User: The target is a cupin domain-containing protein from the TACK group: MPVINAKEITGYLVPKPAERELKVVLAPQLGNYDKATILLSLIPPGSSTGLHQHGSDEIMYVVSGEGEAIEIVEGKQTVTKIKPGYVIRTTPGIQHEIKNTGSTTLELFCVFIPPLPTAGAVAEAINKAKEYYSTKRQ

The starting nanobody, numbered sequentially along the chain: DVQLQESGGGLVQAGGSLRLSCAASGSVPSDMLRGWWRQAPGKEREFVARILSDGSIYLADSVKGRFTISIDSAENTLALQMNRLKPEDTAVYYCFAFRSNLYWGQGTQVTVSS

Predicted structure:
């Protein structure tokens, strides 16, 4: 039974405008789980995920910090304050953004179903995770 | 751990300039997000500027055109050049660094008199 300390995984520091660190924990591309992408998103103060959408269903659990979840449905914006213990679910195609409104790191545990494709920031984060495992498992 | 130390704060007349510096020591990662926040009396801490180790820069709208952020790689110091200072810029300025963990300096006071 593998037990993973996700915080020790080497993450990818996403450049502006949505600076954050992504640590891919489980993914098909890592060869350790083929049904989802699971990652930590570490958002520093004053940053966010940026307003975006994707083809996967996403579930986020707020591990620590405080912020706002922003959703746009049919042009109408809804803003919900979030804190530890909150769960955020986004469906495919819905524009959303998670902002860090606090002075500490906003840490999110994120599950994507189906797994995210190997593209953009996710591809880079997968590469960082692969580098970590190749150097730590000797 | 990373330790951060600010310097360069002080009293300056409106329209003047100051240069803040932030030295990083300890177990400093090869890539970090670094930057500056400030807190004026009675207000929440607000973002000023940040720079990623690849040189990409983001400045708050309130300081664009007046403030410049840079890294001196030879001395491993972060700098904030503040020009055309206004009384509204009066605040404690905090250096921060981020790579997995978030680190703050102790702050340095900048006072802009009219």
């Amino acid at each position: 039974m593998p037990v993973i300390n996700a915080k020790e995984i080497t993450g990818y520091l996403v450049p502006k405008p949505a600076e954050r660190e992504l640590k891919v924990v489980l993914a098909p591309q890592l060869g350790n789980y083929d049904k989802a992408t699971i990652l930590l998103s570490l958002i520093p103060p004053g940053s966010s995920t940026g307003l975006h959408q994707h083809g996967s269903d996403e579930i986020m659990y707020v591990v620590s910090g405080e912020g706002e979840a922003i959703e746009i449905v049919e042009g109408k914006q809804t803003v919900t304050k979030i804190k530890p213990g909150y769960v955020i679910r986004t469906t495919p195609g819905i524009q959303h953004e998670i902002k860090n409104t606090g002075s500490t790191t906003l840490e999110l545990f994120c599950v994507f179903i189906p797994p995210l494709p190997t593209a953009g920031a996710v591809a880079e984060a997968i590469n960082k995770a692969k580098e970590y495992y190749s150097t730590k498992r000797q | 751990d990373v330790q951060l130390q600010e310097s360069g704060g002080g009293l300056v007349q409106a329209g003047g300039s100051l240069r803040l510096s932030c030295a990083a020591s300890g177990s400093v990662p090869s890539d970090m997000l670094r930057g500056w926040w400030r807190q004026a009396p009675g207000k929440e801490r607000e973002f000023v500027a940040r720079i990623l180790s690849d040189g990409s820069i983001y400045l708050a709208d309130s300081v664009k055109g007046r403030f410049t952020i840079s890294i001196d790689s030879a001395e491993n110091t972060l700098a904030l050049q503040m020009n055309r200072l206004k009384p509204e810029d009066t605040a404690v300025y905090y250096c921060f660094a981020f790579r997995s963990n978030l680190y703050w300096g102790q702050g340095t006071q900048v006072t802009v008199s009219s």

Reply: All structures and outcomes here are computed predictions, not experimental measurements.

User: What does Leu33→Arg do in the binder's CDR1?

Reply: It is predicted to weaken binding greatly. Leu33 rests against target Glu19 and Pro44, whereas the arginine variant has no reliable placement. A compact hydrophobic side chain may fit here better than a long, charged one.

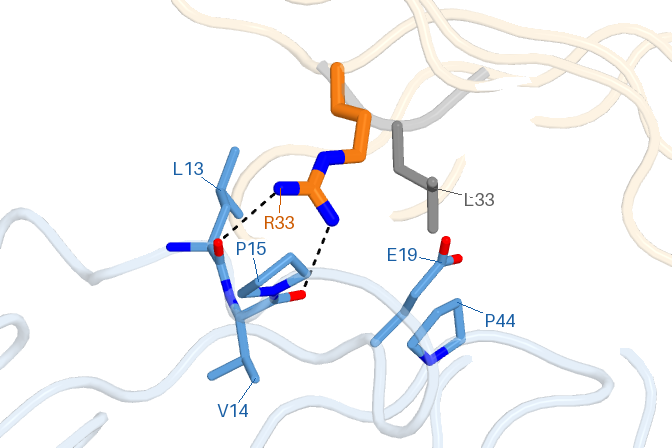
Leu33→Arg near target Glu19 and Pro44, with the old side chain gray, the new one orange and target residues blue. Throughout, dashed lines are the polar contacts of just the one model drawn; the text goes by what most predictions agree on, which may be fewer bonds.

User: And Leu52→Tyr/Ser100→Asp/Leu102→Arg?

Reply: This variant is predicted to bind far worse, and its position is uncertain. Originally, CDR2's Leu52 touches target Leu13 and Pro15. In CDR3, Ser100 hydrogen-bonds to target Glu21 and Lys23, and Leu102 meets target Pro45 and Thr104. The trial cannot separate the swaps' effects.

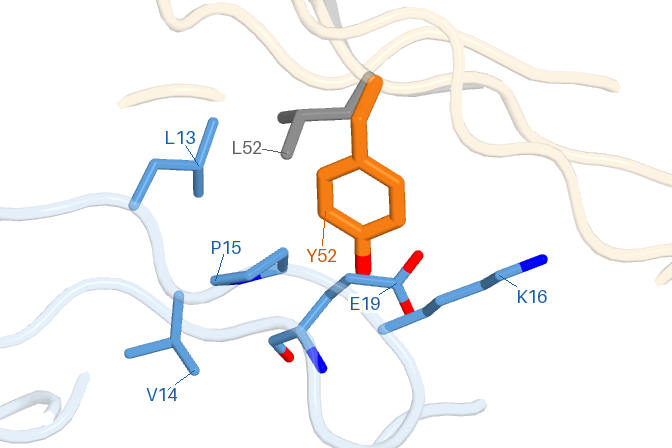
Leu52→Tyr overlaid on the earlier pose, near target Leu13 and Pro15.

User: What about Phe98→Tyr/Arg99→Tyr in CDR3?

Reply: The pair is expected to reduce affinity sharply, leaving no dependable pose. Phe98 lies against target Leu13, Glu21, Leu42 and Pro44. Arg99 touches target Leu13, hydrogen-bonds to the Gly11 backbone and forms a salt bridge with Glu21, which neutral tyrosine cannot do.

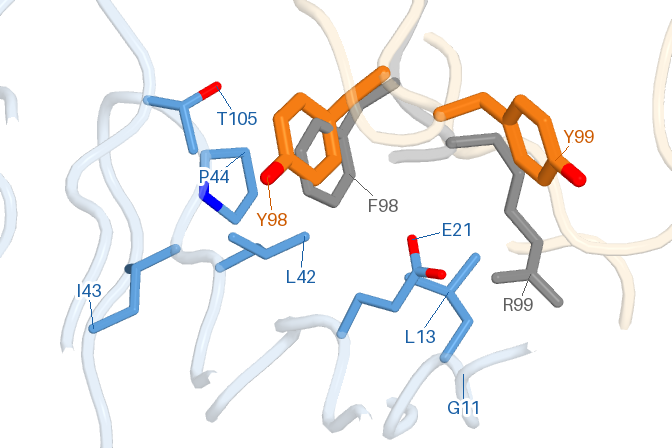
Phe98→Tyr/Arg99→Tyr overlaid on the earlier pose, near target Leu13, Glu21 and Leu42.

User: How does Leu52→Tyr/Ser100→Trp fare?

Reply: It is much less likely to bind, by the model, and cannot be placed reliably. Tryptophan may be too bulky for serine's polar site by target Glu21 and Lys23, though either swap could be responsible.

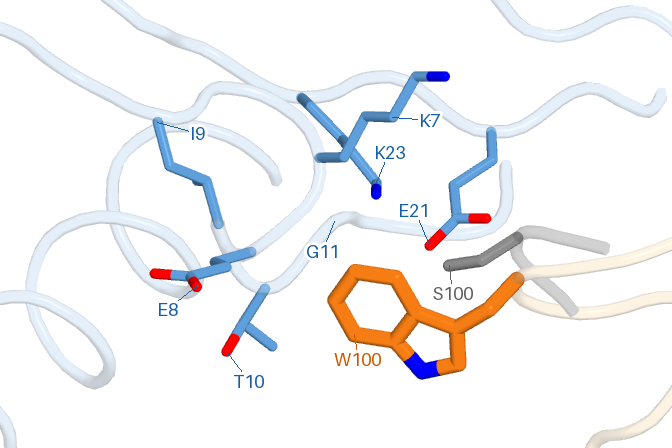
Ser100→Trp near target Glu21 and Lys23.

User: What happens with Arg50→Val/Phe98→Arg/Arg99→Met?

Reply: Predicted binding is far weaker, with no settled pose. CDR2's Arg50 normally forms a salt bridge with target Glu19. These swaps remove its charge and Arg99's, while putting a charge on phenylalanine's largely hydrophobic patch. Any of these could hurt.

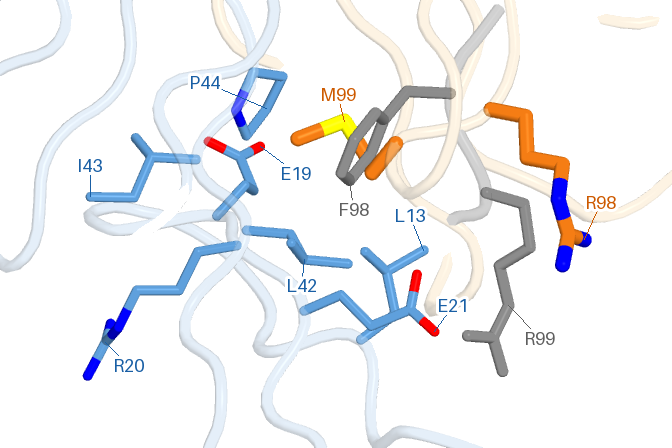
Phe98→Arg/Arg99→Met overlaid on the earlier pose, near target Leu13, Glu21 and Leu42.

User: And Arg50→Asn/Arg99→Tyr?

Reply: A large drop in affinity is expected, and the pose is unresolved. Both replacements can hydrogen-bond, but neither offers a positive charge to target Glu19 or Glu21.

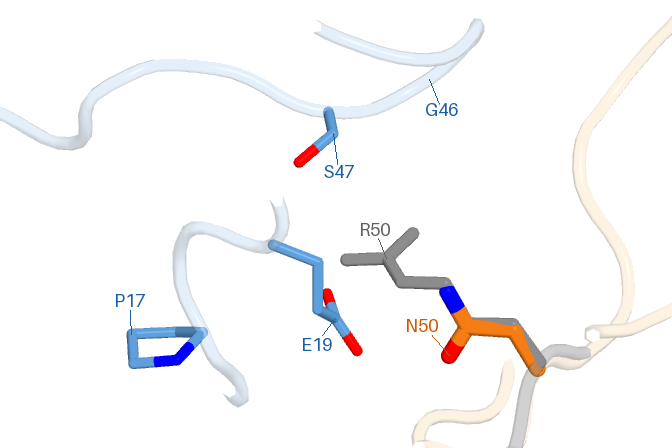
Arg50→Asn overlaid on the earlier pose, near target Pro17 and Glu19.

User: What does Leu33→Pro/Phe98→Ile do?

Reply: It is predicted to bind much worse, without a trustworthy placement. Both original residues touch target Pro44. Their replacements are also nonpolar, so shape may matter: proline constrains the backbone, and isoleucine lacks a flat ring.

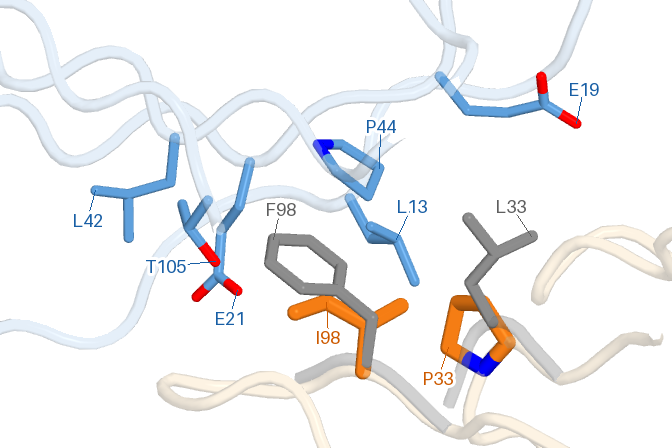
Leu33→Pro/Phe98→Ile overlaid on the earlier pose, near target Leu13, Glu19 and Pro44.

User: What about Arg99→Ser alone?

Reply: That swap is enough to weaken predicted binding greatly and leave the pose uncertain. Serine is short and neutral, so it probably cannot replace arginine's contacts with target Gly11, Leu13 and Glu21.

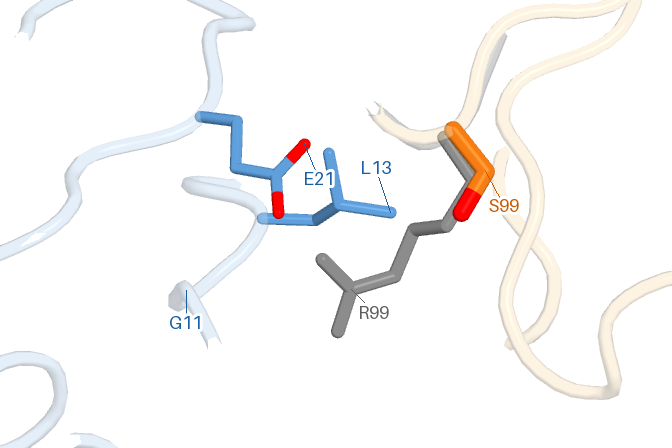
Arg99→Ser near target Gly11, Leu13 and Glu21.

User: And Arg99→Asp?

Reply: The model makes binding far less likely and finds no convincing pose. Aspartate lacks arginine's reach and may repel target Glu21, its former salt-bridge partner.

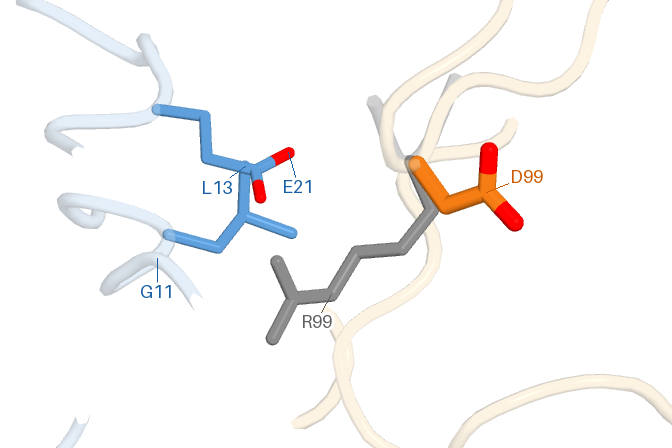
Arg99→Asp overlaid on the earlier pose, near target Gly11, Leu13 and Glu21.

User: How does Phe98→Trp/Arg99→Ala fare?

Reply: It is expected to reduce affinity steeply, with no reliable placement. Alanine cannot pair with target Glu21. That might account for the loss, so the larger ring's own effect is unknown.

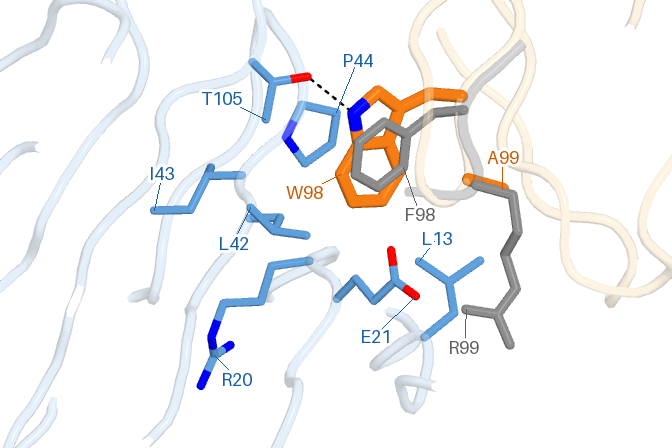
Phe98→Trp/Arg99→Ala near target Leu13, Glu21 and Leu42.

User: What does Ser100→Met do?

Reply: Binding is predicted to be far worse, and the pose is indeterminate. Methionine lacks serine's hydroxyl and needs more room, which suggests that the site by target Glu21 and Lys23 favors a small hydrogen-bonding residue.

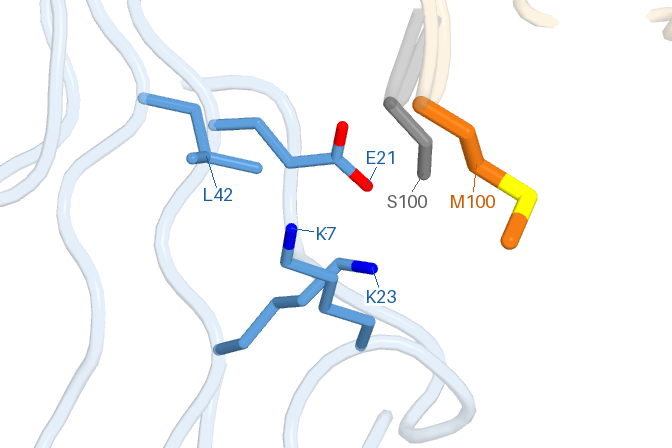
Ser100→Met near target Glu21 and Lys23.

User: And Leu52→Tyr alone?

Reply: Predicted affinity is about unchanged. Tyrosine trades leucine's contacts with target Leu13 and Pro15 for one with Glu19. This tolerance suggests that its companion swaps drove the earlier losses. The starting sequence remains the working design.

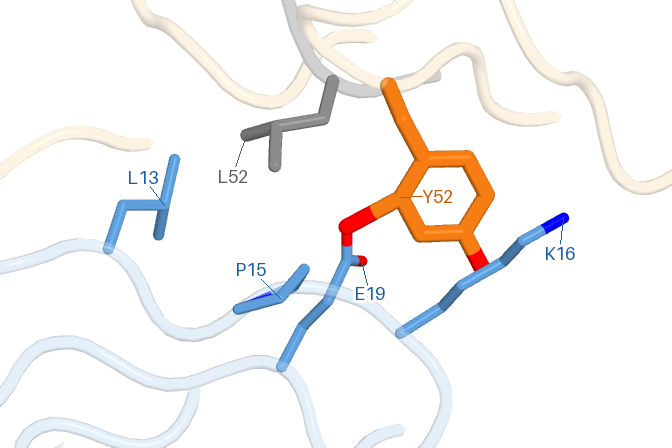
Leu52→Tyr near target Leu13, Pro15 and Glu19.

User: What about Ile57→Ser in CDR2?

Reply: It is predicted to strengthen binding, and joins the working design. The backbone hydrogen bond to target Lys16 persists. Binder Arg50 gains a hydrogen bond to the target's Pro17 backbone, and binder Leu52 now touches target Glu19. The smaller, polar side chain may let the loop settle differently.

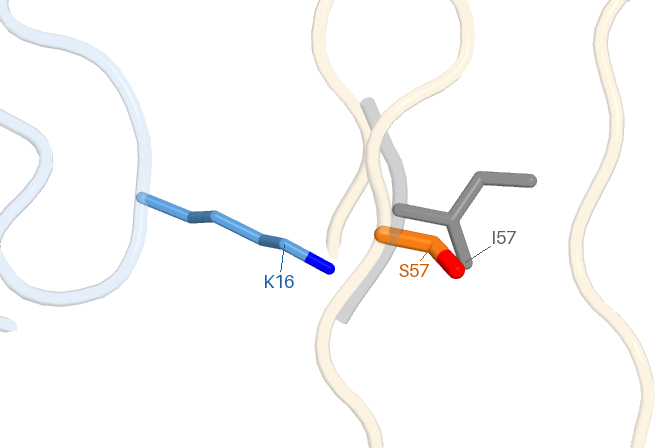
Ile57→Ser near target Lys16.

User: What happens on adding Asp54→Ser/Leu102→Thr?

Reply: The pair is expected to enhance affinity, so both carry forward. CDR2 position 54 has no lasting target contact before or after. Thr102 keeps leucine's contacts with target Pro45 and Thr104, and adds hydrogen bonds to target Thr105's backbone and side chain.

Binder Phe98 also reaches target Arg20, Ile43 and Thr105, although binder Leu52 and Ser56 lose touch with target Glu19 and Lys16, respectively. Threonine's hydroxyl plausibly helps, but neither swap is tested alone.

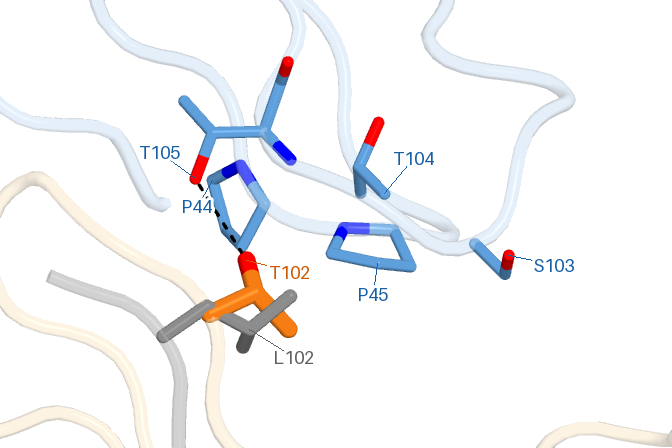
Leu102→Thr near target Pro45, Thr104 and Thr105.

User: And Arg50→Phe/Phe98→Tyr?

Reply: This variant is predicted to bind far worse than the working design, with no dependable pose. Phenylalanine cannot reproduce Arg50's salt bridge to target Glu19 or its hydrogen bonds to the Pro17 and Gly46 backbones. Tyrosine's hydroxyl might also suit the patch around target Leu42 poorly.

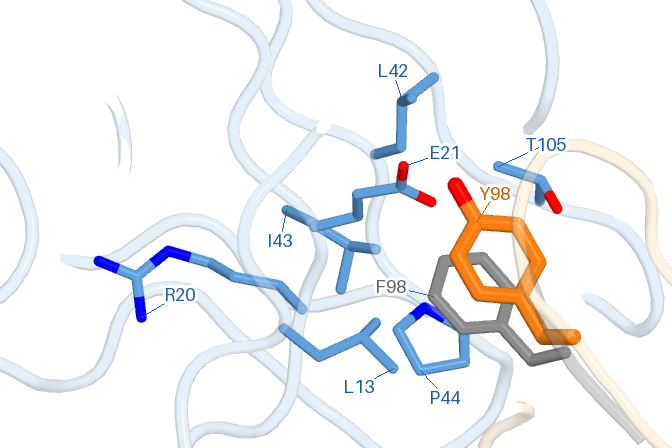
Phe98→Tyr overlaid on the earlier pose, near target Leu13, Leu42 and Pro44.

User: How does Met32→Ile/Arg34→Met/Arg99→Lys fare?

Reply: It is more likely to bind, by the model, and becomes the working design. Lysine, also long and positive, preserves arginine's contacts with target Gly11, Leu13 and Glu21. In CDR1, position 32 still only grazes target Leu13, and position 34 makes no sustained target contact either way. These contacts do not explain the gain.

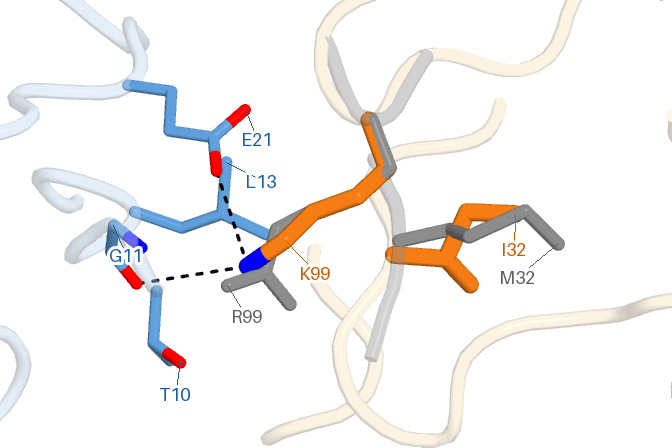
Met32→Ile/Arg99→Lys near target Gly11, Leu13 and Glu21.

User: What about Leu33→Trp/Tyr58→Arg?

Reply: Together they are predicted to weaken binding greatly. Trp33 keeps leucine's contacts and adds target Leu13, Val14 and Arg20. In CDR2, Arg58 exchanges tyrosine's contact with target Lys16 for a salt bridge to Glu19.

However, binder Arg50 loses its hydrogen bonds to the target backbone, and binder Leu52 leaves target Leu13. The newcomers may be displacing well-placed neighbors.

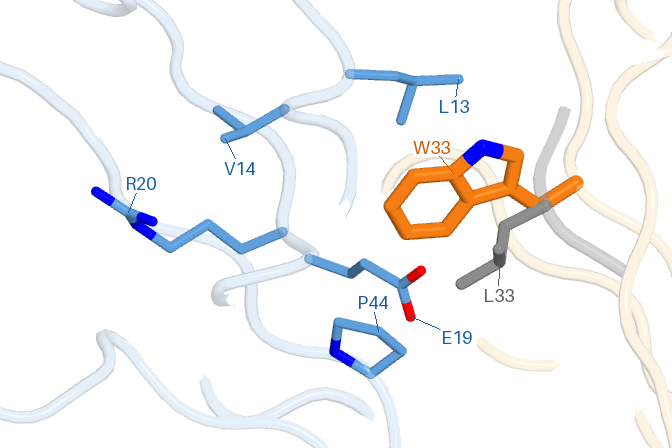
Leu33→Trp near target Leu13, Val14, Glu19, Arg20 and Pro44.

User: Which design is best overall?

Reply: The working design, carrying Met32→Ile/Arg34→Met/Asp54→Ser/Ile57→Ser/Arg99→Lys/Leu102→Thr. It is predicted to bind far better than the start, with a confidently modelled interface.

Its sequence is: DVQLQESGGGLVQAGGSLRLSCAASGSVPSDILMGWWRQAPGKEREFVARILSSGSSYLADSVKGRFTISIDSAENTLALQMNRLKPEDTAVYYCFAFKSNTYWGQGTQVTVSS

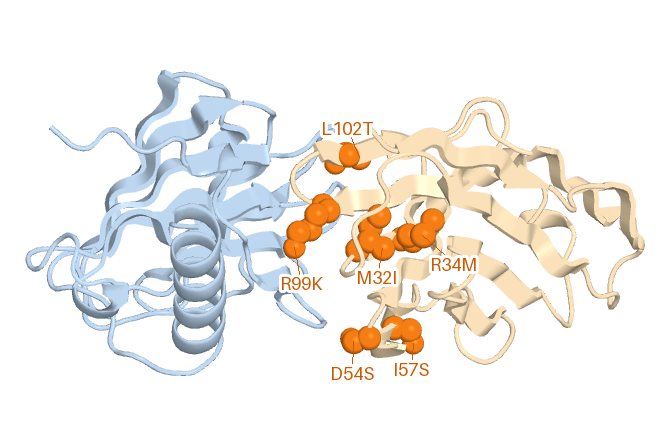
The final complex, with the target pale blue, the binder pale orange and changed side chains as orange spheres.

User: What does this target want from a binder?

Reply: The predictions favor long, positive side chains facing its glutamates: Arg50 for target Glu19, and lysine or arginine at 99 for target Glu21. They also favor Leu33 and Phe98 around target Pro44, with the ring extending over Leu13 and Leu42. The evidence for Arg50 and Phe98 comes only from combined swaps.

Small polar residues suit the other sites: Ser100 by target Glu21 and Lys23, Thr102 by target Thr105, and Ser57 by target Lys16. Binder framework residues Trp37 and Trp104 flank target Pro45, though neither is varied. Position 52 tolerates leucine or tyrosine.

The predictions argue against losing the positive charge at 99, putting methionine or other bulky residues at 100, placing arginine at 33, and adding contacts at the expense of Arg50's hydrogen bonds.